# Nanobody edits against a HicB family protein

The target is a HicB family protein from Stenomitos frigidus, possibly a single domain of it.

Target sequence: MDLTIELEQEEDGRWLAEVVDLPGVLVYGQSREDAVVRVKALALRVLADRLEQGESVAEFDHVAFLAA

Starting nanobody, numbered sequentially along the chain: QVQLVESGGGVVQPGRSLRLSCAASGSISILLGLGWYRQAPGKQRELVASIDILLPRINYADSVKGRFTISRDNSKNTMYLQMNSLKPEDTAVYYCYAEALVKDSGGDYSYYEYWGQGTQVTVSS

Here is the predicted structure of the unmutated complex.
């Protein structure tokens, strides 16, 4: 499973990071690097929740984060 | 629905202490962060203290380091801000803040930011 991270700096200076392949997986960070680490952590928690709920896991043989 | 309710504000003399509480109700699927912000008249809202749940760490604004302590009690779903050695410059409306994912009935997540109504803290002689 390849997960694409998109980044945008907001007007207030915060960085928004989103994993576009996972609906709703986005966070803010105080820096670009902070937002990336936070969104990766969140994405892994969401994937773990999906596995715990019995969703298909065929794509979970590997997980890779890709820059947009 | 997630709701945040602050309490514990008031008027105190300089050098005294207050403890703010923020009670949360409702369902959260993944808690991401908690914090306290404040806004003085004519100024922008500023971060006071925060807890990052994803990357366990606590942050404080430089102006409050050593005087304020953020904490949480998971059993009561409550966050606290202990404010010691209060100064007139700490006068502001204090807001509790949470960011979270909430899972809908279809299994999809949505990102939300939650704010309390605010509680007034006034430090004056």
């Amino acid at each position: 499973m390849d997960l694409t991270i998109e980044l945008e700096q907001e007007e207030d200076g915060r960085w928004l990071a989103e994993v576009v392949d996972l609906p709703g997986v986005l966070v803010y960070g105080q820096s670009r690097e902070d937002a990336v680490v936070r969104v990766k952590a969140l994405a892994l928690r969401v994937l773990a929740d999906r596995l715990e709920q019995g969703e298909s896991v065929a794509e979970f043989d590997h997980v890779a984060f890709l820059a947009a | 629905q997630v709701q945040l309710v602050e309490s514990g504000g008031g008027v105190v003399q300089p050098g005294r202490s207050l403890r703010l509480s923020c009670a949360a109700s409702g369902s959260i699927s993944i808690l991401l962060g908690l914090g306290w912000y404040r806004q003085a008249p004519g100024k922008q809202r500023e971060l006071v203290a925060s807890i990052d749940i994803l990357l366990p760490r606590i942050n404080y604004a430089d102006s409050v380091k050593g005087r304020f302590t953020i904490s949480r009690d998971n059993s009561k779903n409550t966050m606290y801000l202990q404010m010691n050695s209060l100064k007139p410059e700490d006068t502001a409306v204090y807001y509790c803040y949470a960011e979270a994912l909430v899972k809908d009935s279809g299994g999809d997540y949505s990102y939300y930011e939650y704010w309390g109504q605010g509680t007034q803290v006034t430090v004056s002689s």

Structures and outcomes alike are computed, with no laboratory measurement behind them.

## The target's Arg38 and strand edge

Relative to the starting design, which serves as the first reference, D52Q+Y111I makes the predicted interaction with the target weaker. In the reference, Asp52 of CDR2 forms a salt bridge with target Arg38, and Tyr111 of CDR3 rests on the target's strand residues Leu26 and Tyr28. The mutant cannot be placed reliably, so its contacts are unknown. Losing either the charge or the ring could be responsible, and neither edit is kept.

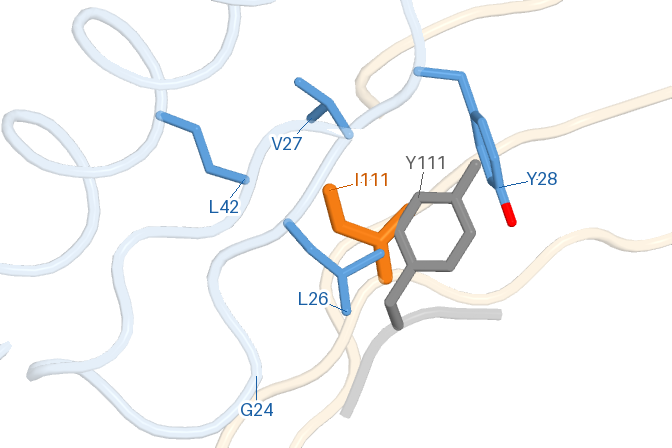
Y111I is overlaid on the earlier pose near target Leu26 and Tyr28, with the old side chain gray, the new one orange and target residues blue. Only one of the repeated predictions is pictured each time, with dashes for its possible hydrogen bonds; the description keeps to bonds found in a majority of the models.

According to the prediction, L32I+Y111R makes the binder far better at holding the target. In CDR1, Ile32 still packs against target Leu42 but lacks the backbone hydrogen bond that Leu32 made to target Arg38. The binder's Arg111 keeps contact with target Leu26 and gives up Tyr28. Salt bridges from binder Glu99 to target Arg38 and binder Lys103 to target Asp49 also disappear. These losses do not explain the gain, and neither edit can be credited alone. This mutant becomes the reference.

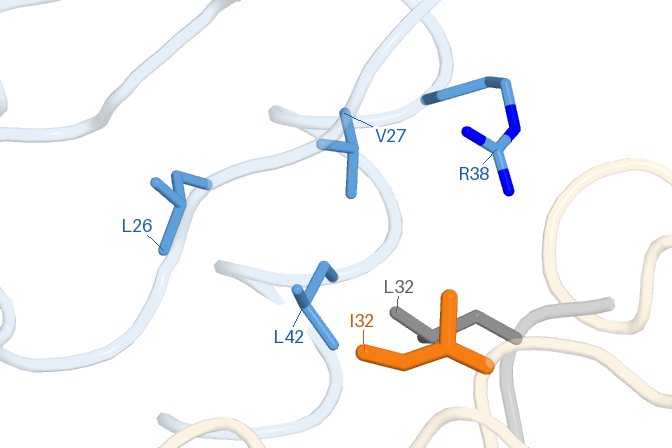
L32I is shown with target Arg38 and Leu42.

## CDR3 along the target helix

The R57E+Y109D mutant is predicted to bind far more weakly than the reference, and no dependable pose emerges. Arg57 in CDR2 normally pairs with target Asp34, while Tyr109 in CDR3 lies against target Val46 and Asp49 and hydrogen-bonds to the latter. Each edit puts a negative charge where an aspartate was the partner, so repulsion is a plausible cause.

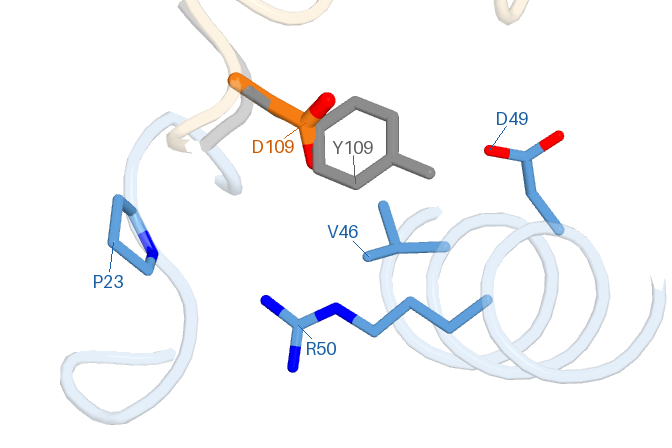
Y109D is shown with target Val46, Asp49 and Arg50.

What K103Q+Y109F does to predicted binding is reduce it sharply, again leaving the pose uncertain. The reference's Lys103, in CDR3, only grazes target Asp49 and Gln53, but glutamine removes a positive charge from that neighborhood. Phenylalanine lacks the hydroxyl with which Tyr109 can bond to target Asp49. Together the edits may leave this acidic spot without a good partner.

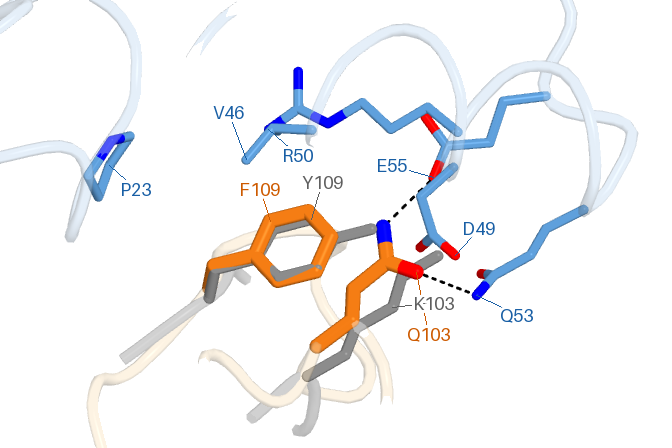
K103Q+Y109F is shown with target Val46, Asp49, Gln53 and Glu55.

Compared with the reference, K103R makes the modelled interaction stronger. Where lysine made only glancing contact, the binder's Arg103 packs against target Gln53 and forms a salt bridge with target Glu55. The charge is unchanged, so the benefit probably comes from arginine's longer reach and broad guanidinium group. K103R joins the reference.

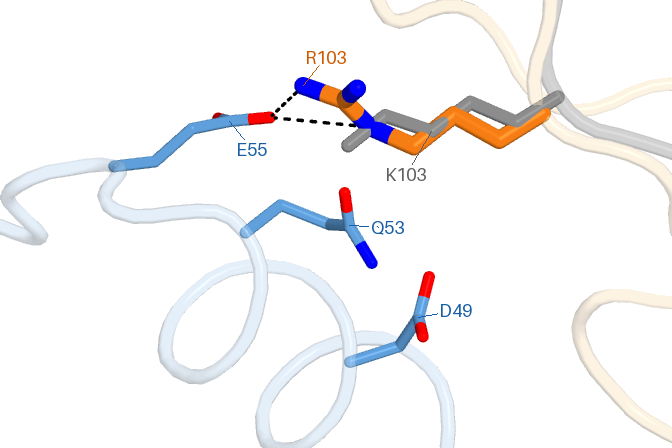
K103R is shown with target Asp49, Gln53 and Glu55.

By the prediction, S29Q+R103Y leaves the binder far worse at holding the target. Gln29 in CDR1 brushes target Asp49, as serine did, and also Gln53. The binder's Tyr103 loses both the packing on target Gln53 and the salt bridge to Glu55, and the backbone of binder Ile53 no longer bonds to target Arg45. A new hydrogen bond from binder Arg111 to the backbone of target Leu26 evidently does not compensate.

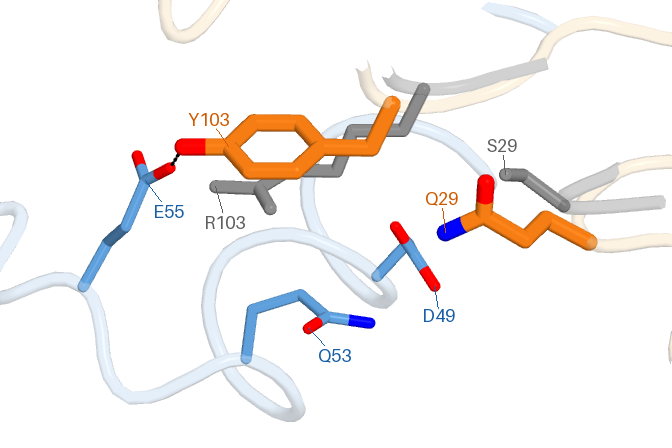
S29Q+R103Y is shown with target Asp49, Gln53 and Glu55.

For the Y109Q mutant, computed binding is weaker than that of the reference. Glutamine preserves the hydrogen bond to target Asp49 but not the ring's packing across target Val46, Asp49 and Arg50. Binder Ser29 and Arg103 now engage target Asp49, with Arg103 leaving target Gln53 and Glu55. A hydrogen bond alone therefore seems insufficient at position 109, and the tyrosine stays.

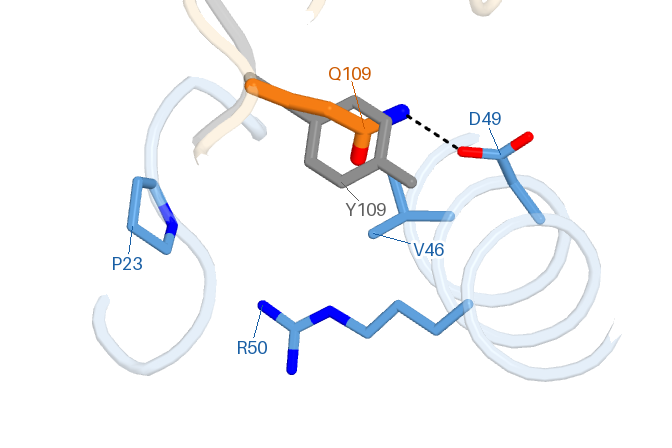
Y109Q is shown with target Val46, Asp49 and Arg50.

The expected effect of I53T+Y109F is to reduce binding. In CDR2, Thr53 retains isoleucine's backbone hydrogen bond to target Arg45. The binder's Phe109 still covers target Val46 and Asp49, but loses the hydrogen bond and the contact with Arg50, while binder Arg103 gains a salt bridge to target Asp49. Read alongside Y109Q, this suggests that both ring and hydroxyl matter, although I53T may share the blame.

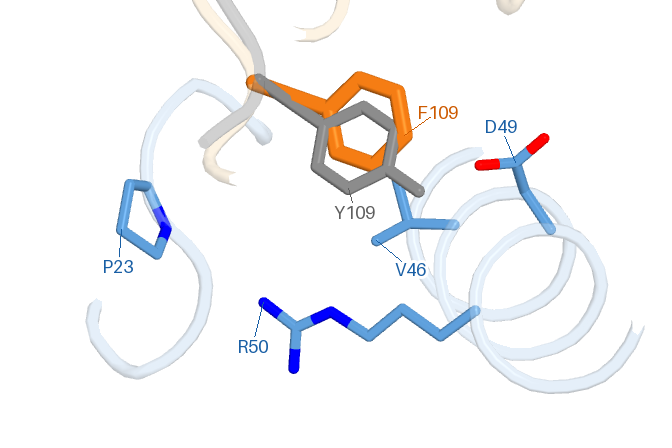
Y109F is shown with target Val46, Asp49 and Arg50.

## The Leu42 patch and its charged flanks

Against the reference, I32T makes the predicted interaction far weaker. The binder's Ile32 packs against target Leu42, whereas threonine scarcely reaches it, and binder Leu54 also loses its packing on target Arg38. Threonine shares isoleucine's branching but is smaller and polar, so this patch appears to need nonpolar bulk. Ile32 is retained.

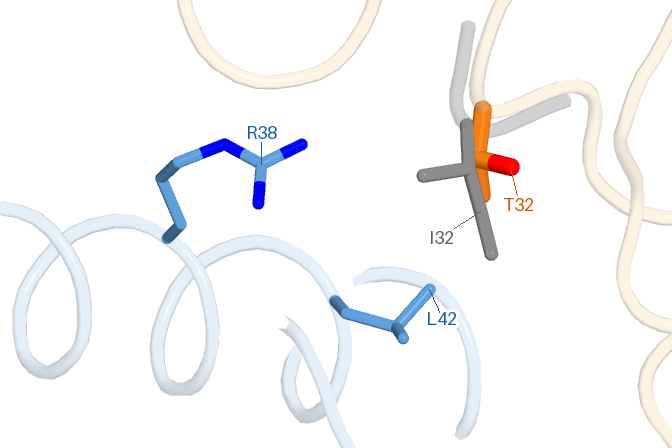
I32T is shown with target Arg38 and Leu42.

R103H is predicted to make the binder worse at holding the target. Histidine, shorter and mostly uncharged, gives up arginine's contacts with target Gln53 and Glu55 and only skims Asp49. Binder Arg111 gains hydrogen bonds to the backbone of target Gly24 and Leu26, yet these do not offset the loss. This single edit supports a need for reach and positive charge at position 103.

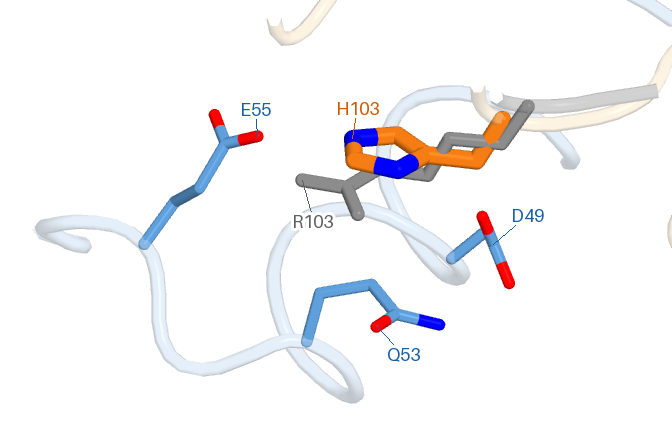
R103H is shown with target Asp49, Gln53 and Glu55.

Modelled binding of the R57D+Y109N mutant falls far below that of the reference. The binder's Asp57 loses the salt bridge to target Asp34 and makes only faint contact with Arg38. Its Asn109 keeps target Val46 but leaves Asp49 and Arg50, forming a backbone hydrogen bond with the target's loop residue Pro23. Despite other new contacts, binder Ile32 comes off target Leu42 and binder Leu54 off target Arg38, which suggests that the disturbance reaches the center of the interface.

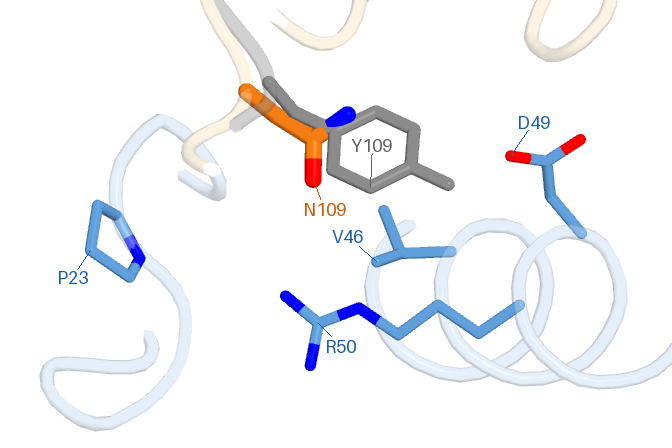
Y109N is shown with target Pro23, Val46 and Asp49.

What R103H+Y109Q does to computed binding is reduce it greatly, more than either edit alone. The binder's His103 again abandons target Gln53 and Glu55, while its Gln109 holds target Val46 and a hydrogen bond to Asp49 but loses Arg50. Binder Leu54 also stops packing against target Arg38 and Arg45. Weakening both CDR3 contacts may thus loosen CDR2 as well.

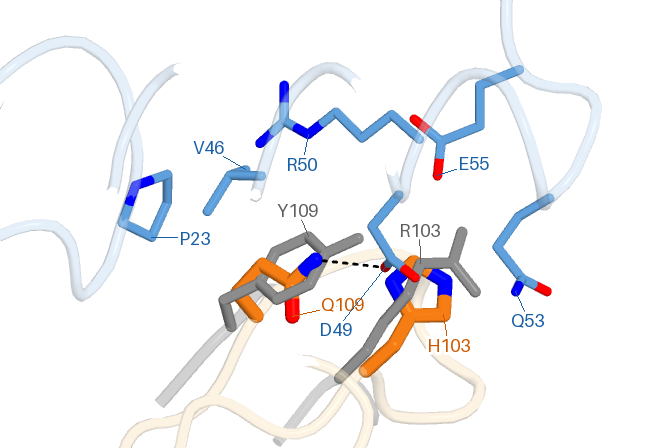
R103H+Y109Q is shown with target Val46, Asp49, Gln53 and Glu55.

Relative to the reference, I32N+R103Y makes the predicted interaction far weaker, with no trustworthy placement of the binder. Asparagine puts a polar amide where isoleucine met target Leu42, and tyrosine removes the charge that paired with target Glu55. Both changes echo earlier losses at these positions, but their shares cannot be separated.

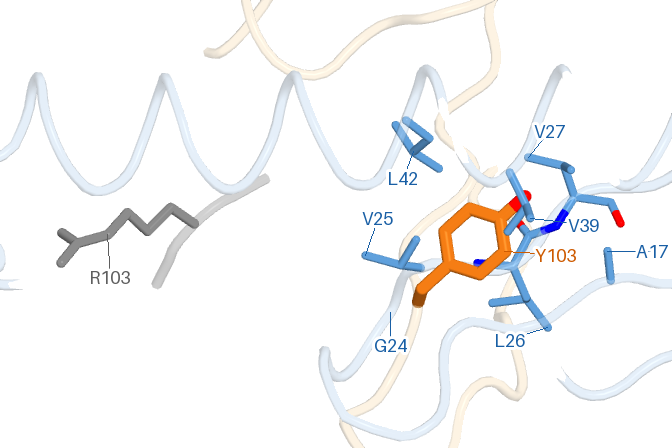
R103Y is overlaid on the earlier pose, with target Gly24, Val25, Leu26 and Leu42 drawn.

According to the prediction, I30P+Y109R makes the binder much worse at holding the target, and its pose is unresolved. In the reference, Ile30 of CDR1 lies against target Arg45, Val46 and Asp49. Proline would shrink that contact and constrain the loop. Arginine at binder position 109 could in principle pair with target Asp49, but it replaces the ring and brings a like charge toward target Arg50.

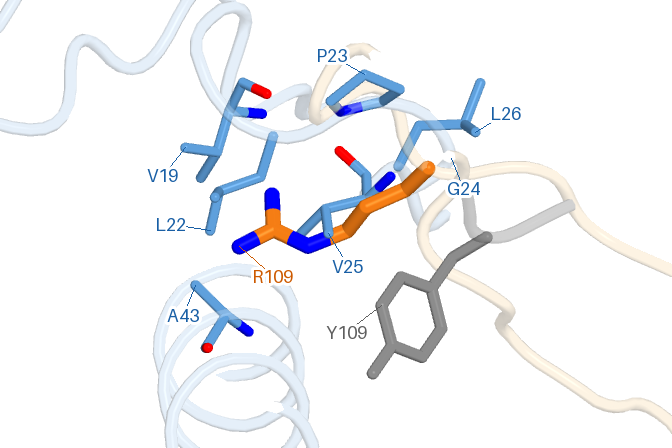
Y109R is overlaid on the earlier pose, with target Pro23, Gly24, Val25 and Leu26 drawn.

## The rim and center of the interface

For the S29T+P56N mutant, predicted binding is stronger than that of the reference. The binder's Thr29 grazes target Asp49 just as serine did, and position 56 in CDR2 has no stable target contact before or after. Elsewhere, binder Asp52 now packs against target Arg38, and binder Arg103 moves its salt bridge from target Glu55 to Asp49. The edited residues' own contacts do not explain the gain, which may reflect a change in loop shape. Both edits enter the reference.

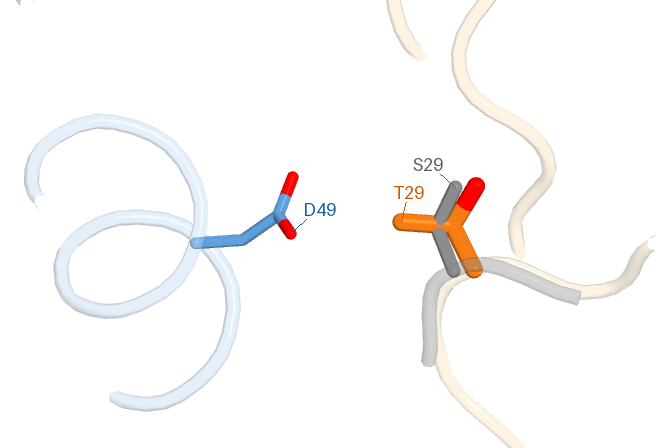
S29T is shown with target Asp49.

D52F+L101G is expected to reduce binding severely, and the mutant has no reliable pose. Phenylalanine removes the binder's salt bridge from Asp52 to target Arg38, while glycine removes the CDR3 side chain, Leu101, that packs against target Leu42. Either loss could undermine the center of the interface.

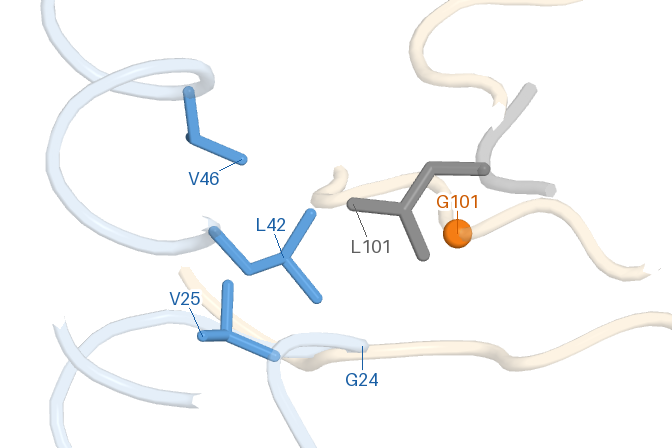
L101G is overlaid on the earlier pose near target Leu42 and Val46.

Compared with the reference, I30L+R103E makes the modelled interaction weaker. The binder's Leu30 packs against target Arg45 and Val46 as isoleucine did. Its Glu103 hydrogen-bonds to target Gln53 but replaces the salt bridge to Asp49 with a close approach of like charges, and binder Tyr109 loses its packing on target Asp49 and Arg50. Charge reversal is the likelier cause, though it is not tested alone, and the reference stands.

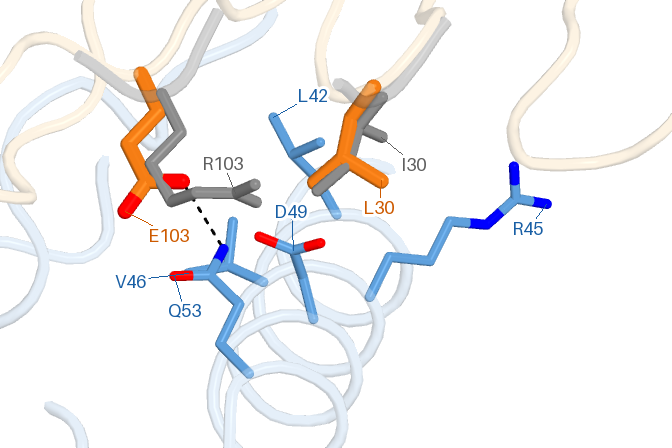
I30L+R103E is shown with target Arg45, Val46, Asp49 and Gln53.

## What the target wants from a binder

The best design carries S29T+L32I+P56N+K103R+Y111R. It is predicted to bind far better than the starting nanobody, with a confidently modelled interface.

Final sequence: QVQLVESGGGVVQPGRSLRLSCAASGSITILIGLGWYRQAPGKQRELVASIDILLNRINYADSVKGRFTISRDNSKNTMYLQMNSLKPEDTAVYYCYAEALVRDSGGDYSRYEYWGQGTQVTVSS

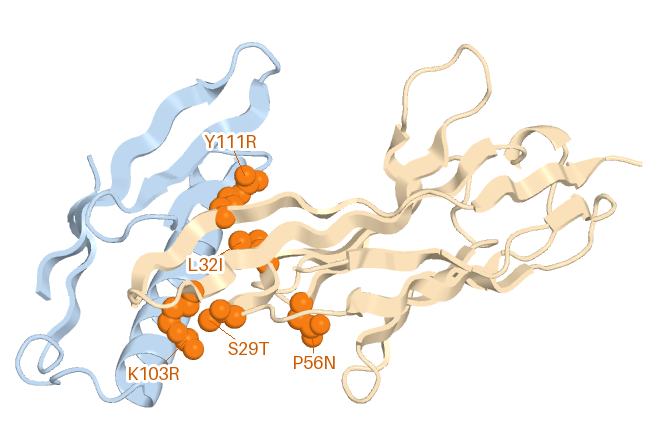
The final complex is shown with the target pale blue, the binder pale orange and side chains that differ from the start as orange spheres.

The predictions favor a binder that covers the target's helical face from Asp34 to Gln53, with nonpolar side chains at the center. Binder Ile32, Leu54 and Leu101 gather on target Leu42, binder Ile30 lies on target Arg45 and Val46, and binder Leu55 meets target Val37 and Arg38. The backbone of binder Ile53 and Leu54 adds hydrogen bonds to target Arg45.

Around this center, the predictions favor complementary charges: binder Asp52 against target Arg38, Arg57 against target Asp34, and Arg103 within reach of target Asp49 or Glu55. Binder position 109 does best as tyrosine, which combines broad packing with a hydrogen bond to target Asp49. Single edits support the choices at binder positions 32, 103 and 109, whereas the evidence for Asp52 and Arg57, and for Thr29, Asn56 and Arg111, comes from paired edits.

The changes to avoid, on these predictions, are small or polar side chains facing target Leu42, acidic ones facing target Asp34 or Asp49, and loss of the binder's Arg103 charge or Tyr109 ring. Extra hydrogen bonds to the target's strand edge do not appear to make up for a poorer fit along the helix.